Biochemist: The target is the multifunctional methyltransferase subunit TRM112-like protein from Protostomia: MKLLTHNMLTSNIIKGVTKGFPLKIVAKKVEVKEVDYNAAFIIKTLSRVDWPALHQAAIEVGHGEELPDELGEDFKENDTLLKKIHNALLQVEVIDGDLVCPESGRTFPISNGIPNMLLLEHEVGN

The starting binder is a nanobody, numbered sequentially along its chain: QVQLQESGGGLVQAGGSLRLSCAASGTLSDDNSMGWYRQAPGKEREFVATIFFIGDTAYADSVKGRFTISRDNAKNTVYLQMNSLKPEDTAVYYCAVYLGFRFGVPGEPDYWGQGTQVTVSS

In silico complex, binder last:
């Protein structure tokens, strides 16, 4: 699971959950895999990313020191920073671990980089 | 507006395989995600699989290891390869699109297809 994908996921479908973002990451195995760098894609994608959630996710998987607490307005001109963001968003992968709903504590295992999104019928709202 | 057209459903014997396709047309966001849901007779619609725009996937436990979701971004088409089919897989399969960047999985897609029938005989 890439950290960009983590930034897209909520657990708000769980019955009674309204604050299911960001999901907590309990990482057991993390790998770094090469992905071709594209600055234009990173800049565009950052307009939609929740930065506090990405920063916290990077900390939880052992890659938080590469990212600033906040993005400056000039981040688009900082090639070194954009490459660090590329690494965090796209190259860091959680191979084994868990995603945890921050409100309910419901756990979704990650196996071989794939989240298992199993919910029982009584767990889904409506 | 987005339109979804499923194809590839049909009748197959248990242990067999099918490949579903769903073509999306209309105004799609660059970061759309696509998925598959199914509904068996007398049951609620259930999540099957999602593919995120970056290529990551998520599956329901009941289909993991047997089904594979994939997409062709150039064609705006999502696929579901279904192997080792069981009678319990008999359902109408719905294509789905998420236009929002952030969503629940399973969740409420923004658009649904018309569905394609899959029938697995014993």
């Amino acid at each position: 699971m890439k950290l960009l994908t983590h930034n897209m996921l909520t657990s708000n479908i769980i019955k009674g959950v309204t604050k299911g973002f960001p999901l907590k990451i309990v990482a057991k195995k993390v790998e770094v895999k090469e992905v071709d760098y594209n600055a234009a894609f990173i800049i565009k994608t950052l307009s939609r990313v929740d930065w506090p959630a990405l920063h916290q996710a990077a900390i939880e998987v052992g890659h938080g020191e590469e990212l600033p607490d906040e993005l400056g307005e000039d981040f688009k001109e900082n090639d070194t920073l954009l490459k660090k963001i590329h690494n965090a968003l796209l190259q860091v992968e959680v191979i084994d671990g868990d995603l945890v709903c921050p409100e309910s504590g419901r756990t979704f295992p990650i196996s071989n980089g794939i989240p298992n999104m199993l919910l029982l019928e009584h767990e889904v709202g409506n | 507006q987005v339109q979804l057209q499923e194809s590839g459903g049909g009748l197959v014997q248990a242990g067999g395989s099918l490949r579903l396709s769903c073509a999306a047309s209309g105004t799609l966001s660059d970061d759309n995600s696509m998925g598959w849901y199914r509904q068996a007779p007398g049951k609620e619609r259930e999540f099957v699989a999602t593919i995120f725009f970056i290529g990551d996937t998520a599956y329901a436990d009941s289909v993991k290891g047997r089904f594979t979701i994939s997409r062709d971004n150039a064609k705006n088409t999502v696929y579901l390869q279904m192997n080792s089919l069981k009678p319990e897989d008999t359902a109408v399969y719905y294509c789905a699109v998420y236009l929002g960047f952030r969503f629940g999985v399973p969740g409420e897609p923004d658009y649904w297809g018309q569905g394609t029938q899959v029938t697995v005989s014993s």

Structural biologist: Every structure here is computed, and every binding outcome is judged from those predicted interfaces rather than measured.

Biochemist: The first step is G107T in the binder's CDR3, where the glycine only grazes target I13. Is the variant predicted to bind less well than the starting design?

Structural biologist: Yes, far weaker binding is predicted, and no reliable complex emerges. The loop may need glycine's small size or backbone freedom.

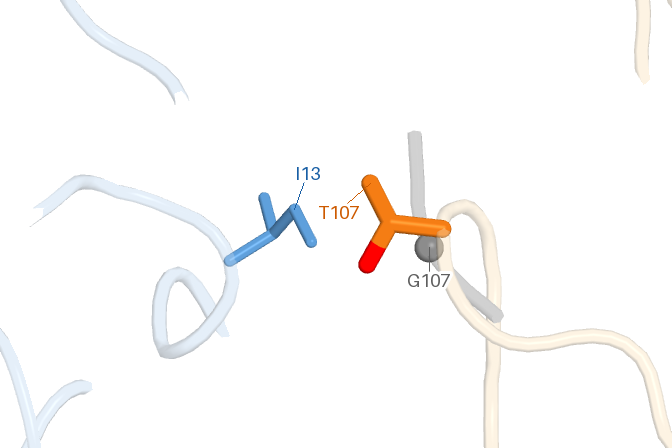
G107T laid onto the parent's pose near I13, with the old residue gray, the new one orange and the target blue. Here and below, any dashes link polar atoms that lie close in one sampled model; the text counts only contacts that most of the models share.

Biochemist: In CDR2, F53 rests against target M8 and F41. Could F53M cost the binder some grip?

Structural biologist: Yes, the predicted grip loosens. Methionine loses M8 and only brushes F41, so a flexible chain seems to cover this hydrophobic patch less well than the ring.

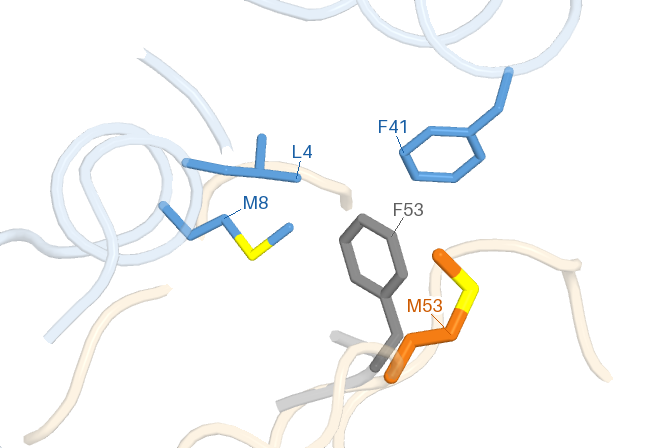
F53M beside target L4, M8 and F41.

Biochemist: Now F53L, D56Y and F101W together. F53 covers target M8 and F41. D56, also in CDR2, nestles against target K2 and T5, with a salt bridge to K2 and hydrogen bonds to its backbone and T5. F101 in CDR3 contacts target L4, M8, R48 and V49. Would this variant be preferred?

Structural biologist: No, the parent is predicted to bind far better, and the variant finds no convincing pose. Losing the aspartate's charge or crowding the F101 site could be responsible, but the mutations can't be separated.

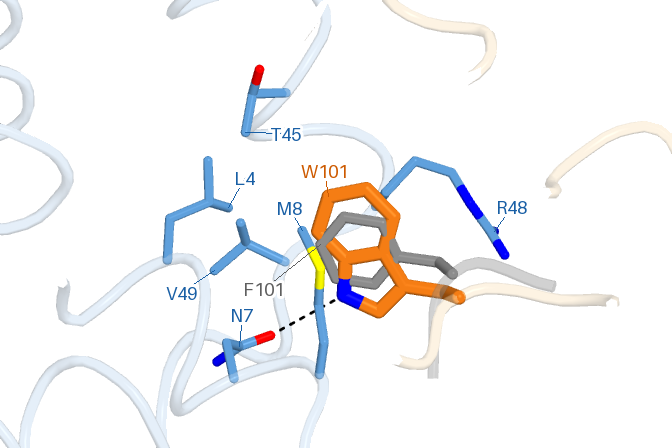
F101W among target L4, N7, M8, T45, R48 and V49.

Biochemist: How does binding shift with D30K, F52Y and F101L? D30 in CDR1 forms a salt bridge with target K44, F52 in CDR2 lies on target T5, M8 and L9, and F101 sits by L4, M8, R48 and V49.

Structural biologist: Predicted binding shifts sharply downward, with no dependable placement. A reversed charge, an added hydroxyl and a lost ring are all suspects.

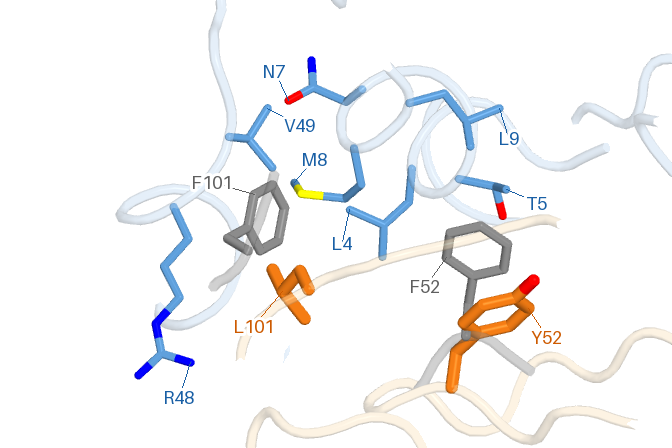
F101L and F52Y with target L4, T5, N7, M8, L9, R48 and V49.

Biochemist: Take D30K alone, replacing the partner of target K44. Is it expected to bind less well than the parent?

Structural biologist: Yes, much weaker binding is expected, again without a credible pose. Lysine facing lysine probably turns attraction into repulsion. This could account for the previous step, so we learn little about F52Y or F101L.

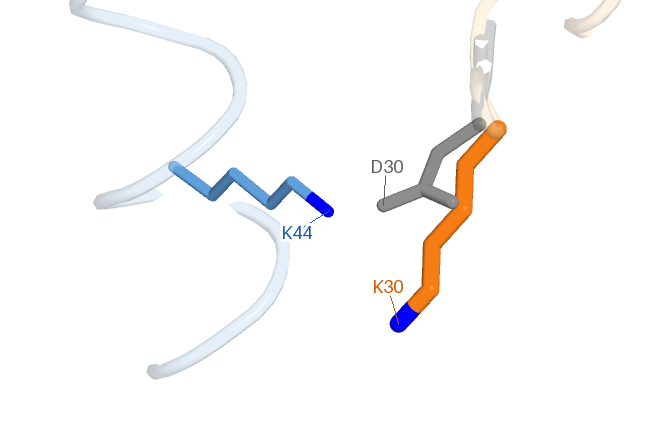
D30K laid onto the parent's pose beside target K44.

Biochemist: A58 in CDR2 barely reaches target I114, P115 and M117. Could A58I loosen the grip?

Structural biologist: No, the modelled grip tightens. Isoleucine settles against P115 and M117, probably filling hydrophobic space that alanine leaves open. Binder R102 loses its packing on target T10, and binder V105 on target L9, yet the variant comes out ahead and becomes the parent.

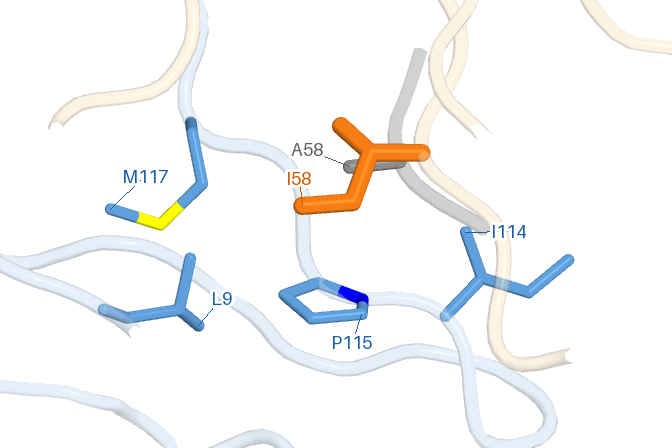
A58I with target L9, I114, P115 and M117.

Biochemist: Would F52M, replacing the ring on target T5, M8 and L9, be preferred over this new parent?

Structural biologist: No, the prediction favors the parent. Methionine keeps the same neighbors and binder I58 gains target L9, but framework D61 slips off target L118. A rigid ring may fit better here, though the contacts don't settle the reason.

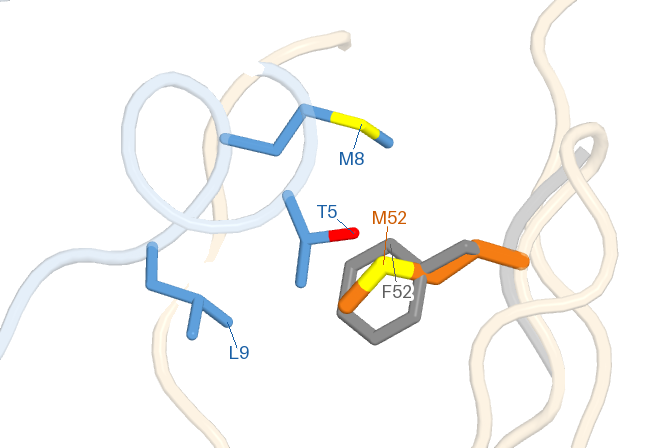
F52M against target T5, M8 and L9.

Biochemist: Back to G107, at the edge of target I13. How does binding shift, if at all, with G107H?

Structural biologist: It shifts downward in the prediction, though less drastically than with threonine. Histidine still only grazes I13. Both replacements suggest that the loop prefers glycine for its shape.

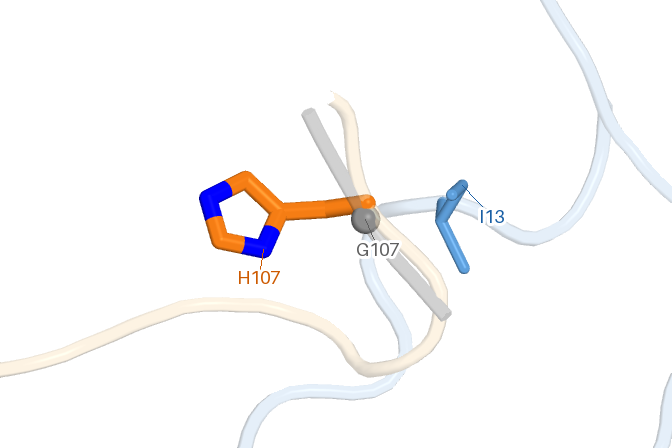
G107H near target I13.

Biochemist: Next come S33M, I54Y and R102L. S33 in CDR1 skims target M8, and I54 in CDR2 contacts target K2, L4, T5 and L90. R102 in CDR3 leans on target M8 and F21 and hydrogen-bonds to N7 and the backbones of N7 and R48. Is poorer binding expected?

Structural biologist: Yes, far poorer binding is expected, with no trustworthy pose. Leucine cannot supply arginine's side-chain hydrogen bonds, and the other two add bulk, but no single mutation can be blamed.

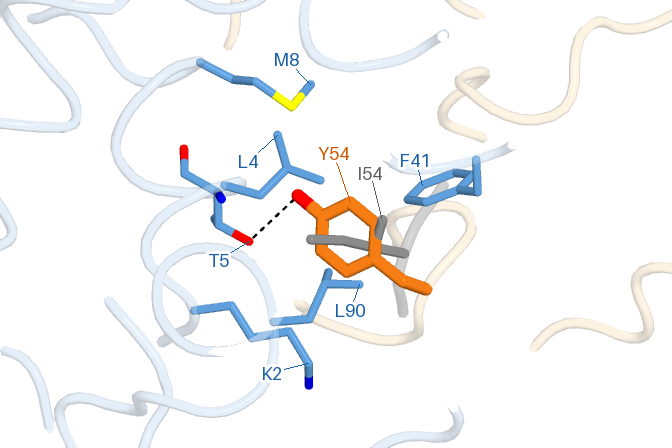
I54Y among target K2, L4, T5, M8, F41 and L90.

Biochemist: L99 in CDR3 has no consistent contact with the target. Could L99P cost any grip?

Structural biologist: Yes, the computed grip loosens. Proline makes no steady contact either, while binder I58 loses target M117. The effect is presumably indirect, perhaps through a constrained CDR3 backbone.

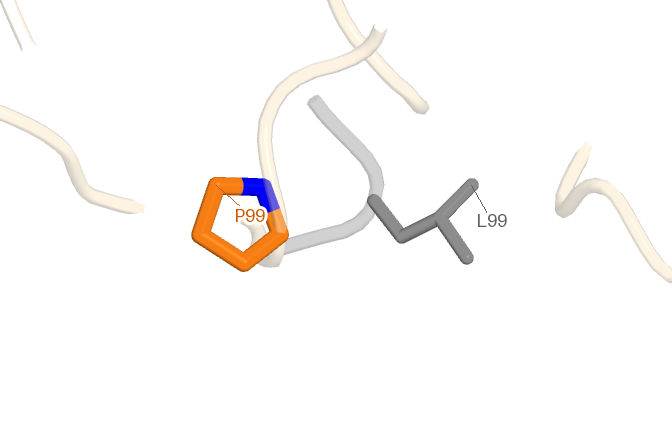
L99P, with no target residue close enough to draw.

Biochemist: Consider D30E, I54R and F103H. D30 pairs with target K44, I54 touches K2, L4, T5 and L90, and F103 in CDR3 makes backbone-to-backbone hydrogen bonds with target M8 and T10. Would this variant be preferred?

Structural biologist: No, the parent is expected to bind far better, and the variant has no reliable pose. Arginine among leucines and beside target K2 looks unfavorable, although it isn't tested alone.

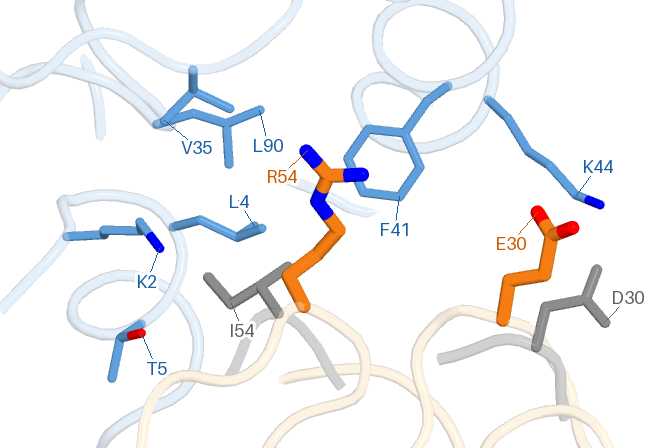
I54R and D30E with target K2, L4, T5, V35, F41, K44 and L90.

Biochemist: What about F53P, I58M and F103I? F53 covers target M8 and F41, I58 meets P115 and M117, and F103 bonds through its backbone to M8 and T10. Does binding shift?

Structural biologist: Predicted binding hardly shifts, so the parent stays. Binder P53 keeps only M8, while I54 picks up F41, M58 adds L9, and I103 retains the backbone bonds. Binder D56 loses its salt bridge to target K2, and Y59 its packing on target I114. Gains and losses may cancel.

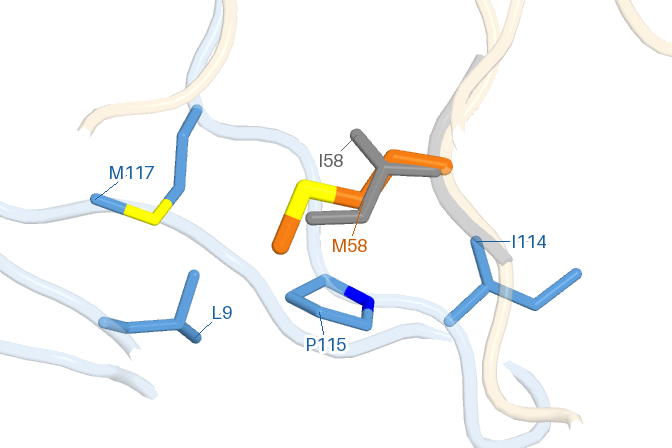
I58M with target L9, I114, P115 and M117.

Biochemist: Now I54V, F103Y and P106G. I54 sits against target K2, L4, T5 and L90, F103 pairs with the backbone of M8 and T10, and P106 in CDR3 lightly touches target I13, M117 and L118. Is weaker binding predicted?

Structural biologist: No, comparable binding is predicted, and the parent stands. Valine drops T5 but gains a backbone hydrogen bond to K2, tyrosine keeps the backbone pairing, and glycine just skims I13. Binder F101 and R102 gain packing on target N7 and T10 respectively, but R102 loses bonds to N7 and the R48 backbone, and D56 its salt bridge. Position 103 seems tolerant because it binds through its main chain.

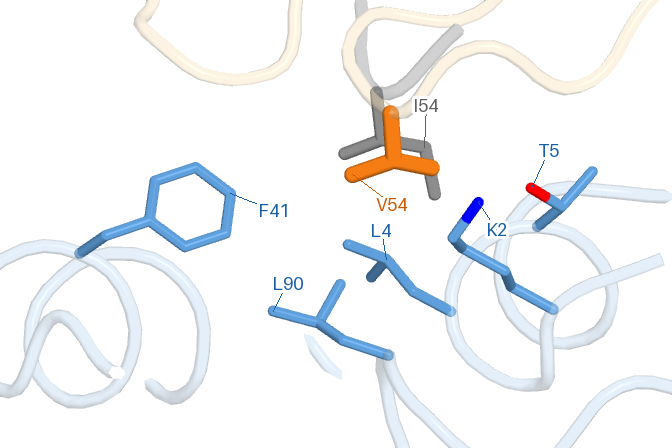
I54V among target K2, L4, T5, F41 and L90.

Biochemist: Could F53H, changing the ring on target M8 and F41, cost some grip?

Structural biologist: No, the predicted grip tightens, and H53 joins the parent. Histidine keeps both contacts, unlike methionine. A smaller, more polar ring may suit this spot, but the unchanged contacts don't explain the gain.

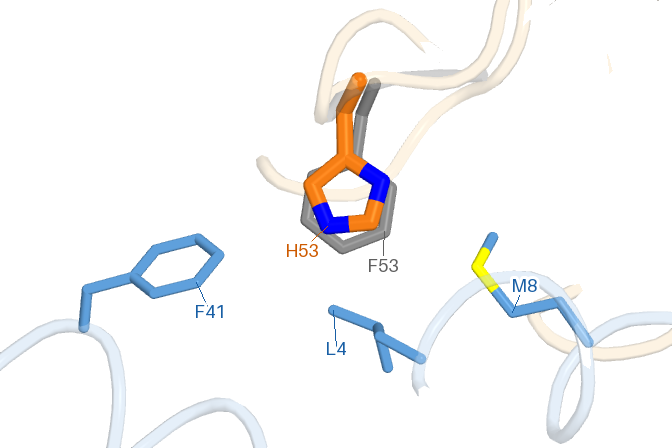
F53H beside target L4, M8 and F41.

Biochemist: Would I54E, I58Y and G104S together be preferred? I54 now touches target K2, L4, F41 and L90, I58 lies on P115 and M117, and G104 in CDR3 just brushes target T10.

Structural biologist: No, the parent is predicted to bind far better, and the variant's pose shifts. Glutamate keeps only L4 and F41. Tyrosine leaves M117, contacts T5, I114 and P115, and hydrogen-bonds to T5. Serine meets I13 and bonds to the backbone of T10, N12 and I13. Binder V105 regains L9, but D30 loses packing on K44, H53 loses F41, and D56 its bond to the K2 backbone. A charge in a greasy site or extra bulk at 58 may displace the binder.

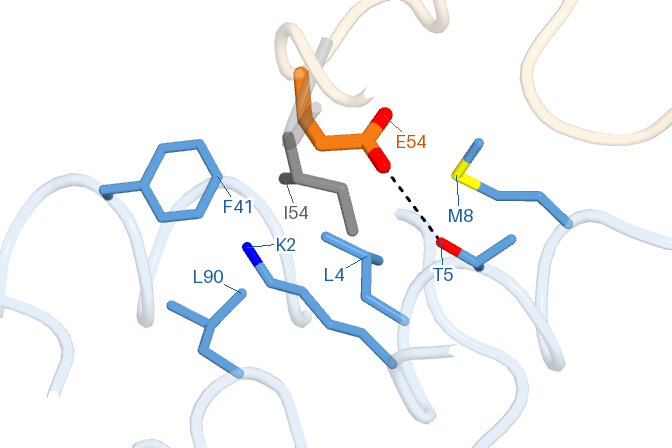
I54E among target K2, L4, T5, M8, F41 and L90.

Biochemist: D56 hydrogen-bonds to target T5 and the K2 backbone, and forms a salt bridge with K2. How does binding shift with D56E?

Structural biologist: It shifts steeply downward in the prediction, leaving no convincing pose. The charge is unchanged, so the extra methylene probably pushes the carboxylate out of a tightly defined position.

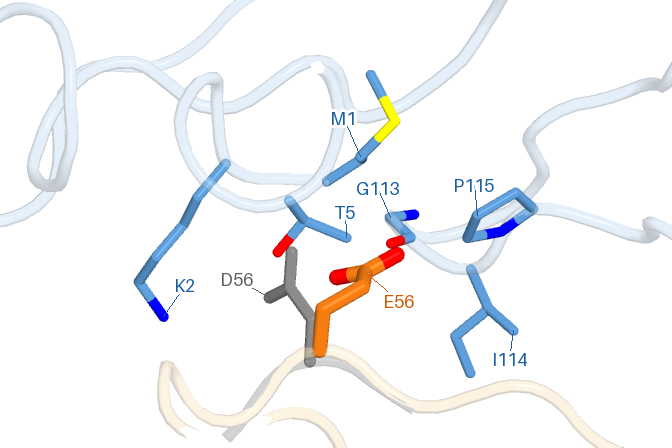
D56E laid onto the parent's pose near target M1, K2, T5, G113, I114 and P115.

Biochemist: Suppose D56E comes with D30S and D31F. D56 holds target K2 and T5, while in CDR1, D30 and D31 form salt bridges with target K44 and R48 respectively. Is this variant expected to bind less well than the parent?

Structural biologist: Yes, far weaker binding is expected, with no dependable complex. Removing the CDR1 acids may hurt, but D56E alone already does this much damage.

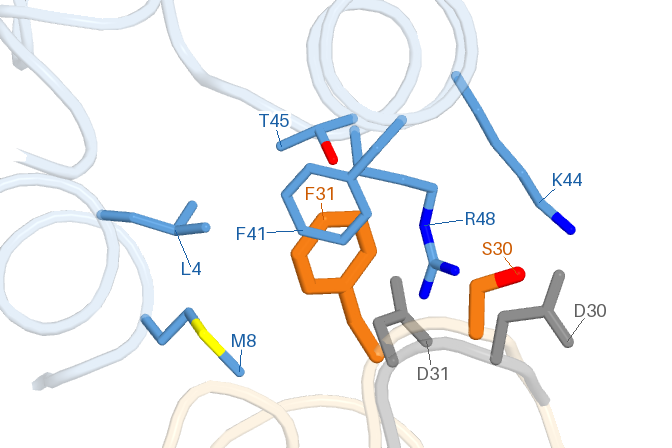
D31F and D30S laid onto the parent's pose near target L4, M8, F41, K44, T45 and R48.

Biochemist: Take I58V, Y59P and G104S. I58 rests on target P115 and M117, its CDR2 neighbor Y59 now scarcely meets target I114, and G104 brushes T10. Could these cost some grip?

Structural biologist: No, the modelled grip tightens, and all three are kept. Valine holds P115 and M117, and proline fits against I114. Serine touches I13 and hydrogen-bonds to T10 and the backbone of T10, N12 and I13, while binder V105 regains target L9. The serine's bonds plausibly help, but it also appears with I54E and I58Y in a variant predicted to bind far worse, so the credit belongs to the combination.

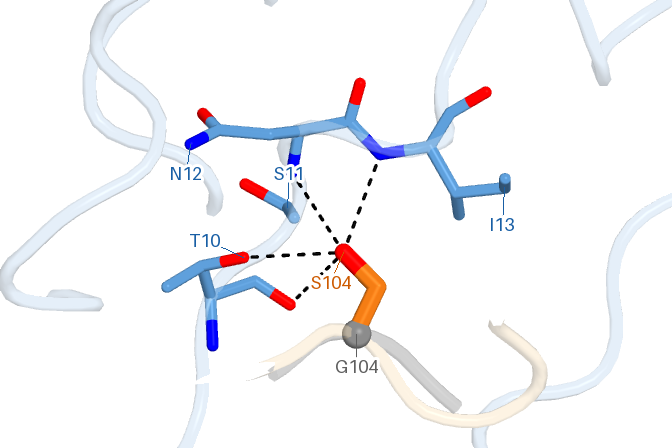
G104S beside target T10, S11, N12 and I13.

Biochemist: Which design is best overall?

Structural biologist: That one, carrying F53H, A58V, Y59P and G104S. It has a confidently modelled interface and is predicted to bind far better than the start: QVQLQESGGGLVQAGGSLRLSCAASGTLSDDNSMGWYRQAPGKEREFVATIFHIGDTVPADSVKGRFTISRDNAKNTVYLQMNSLKPEDTAVYYCAVYLGFRFSVPGEPDYWGQGTQVTVSS

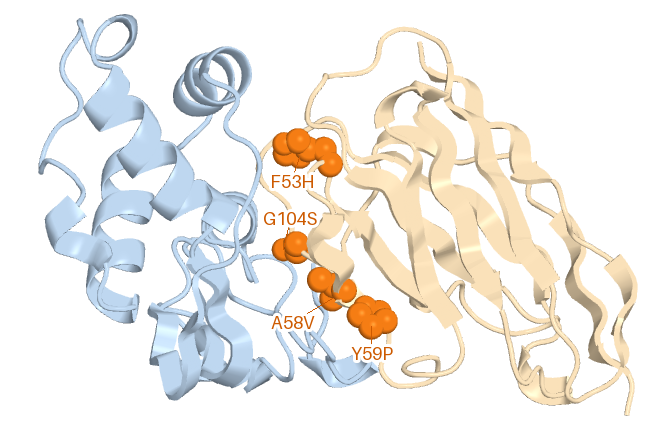
The final complex, with the target pale blue, the binder pale orange and side chains that differ from the start as orange spheres.

Biochemist: So what does this target want from a binder?

Structural biologist: The predictions favor acids facing its basic residues: binder D30 at K44, D31 at R48, and specifically aspartate at 56 for K2 and T5. Around the target helix bearing L4 and M8, they favor phenylalanine at binder position 52, histidine at 53 and a branched hydrophobic residue at 54. Binder F101 and R102 also make extensive contacts there, though neither is tested alone.

Against the target loop from I114 to M117, they favor a medium-sized hydrophobic side chain at binder position 58, with proline at 59 in the best combination and D61 bonding to target N116. Along target M8 to I13, the best design uses the backbone of binder residue 103 and a small hydrogen-bonding serine at 104.

They argue against a positive charge at 30, a longer acid at 56, methionine at 52 or 53, proline at 99 and replacing G107. Charged or bulky residues at 54 also look risky, though that evidence comes only from combined mutations.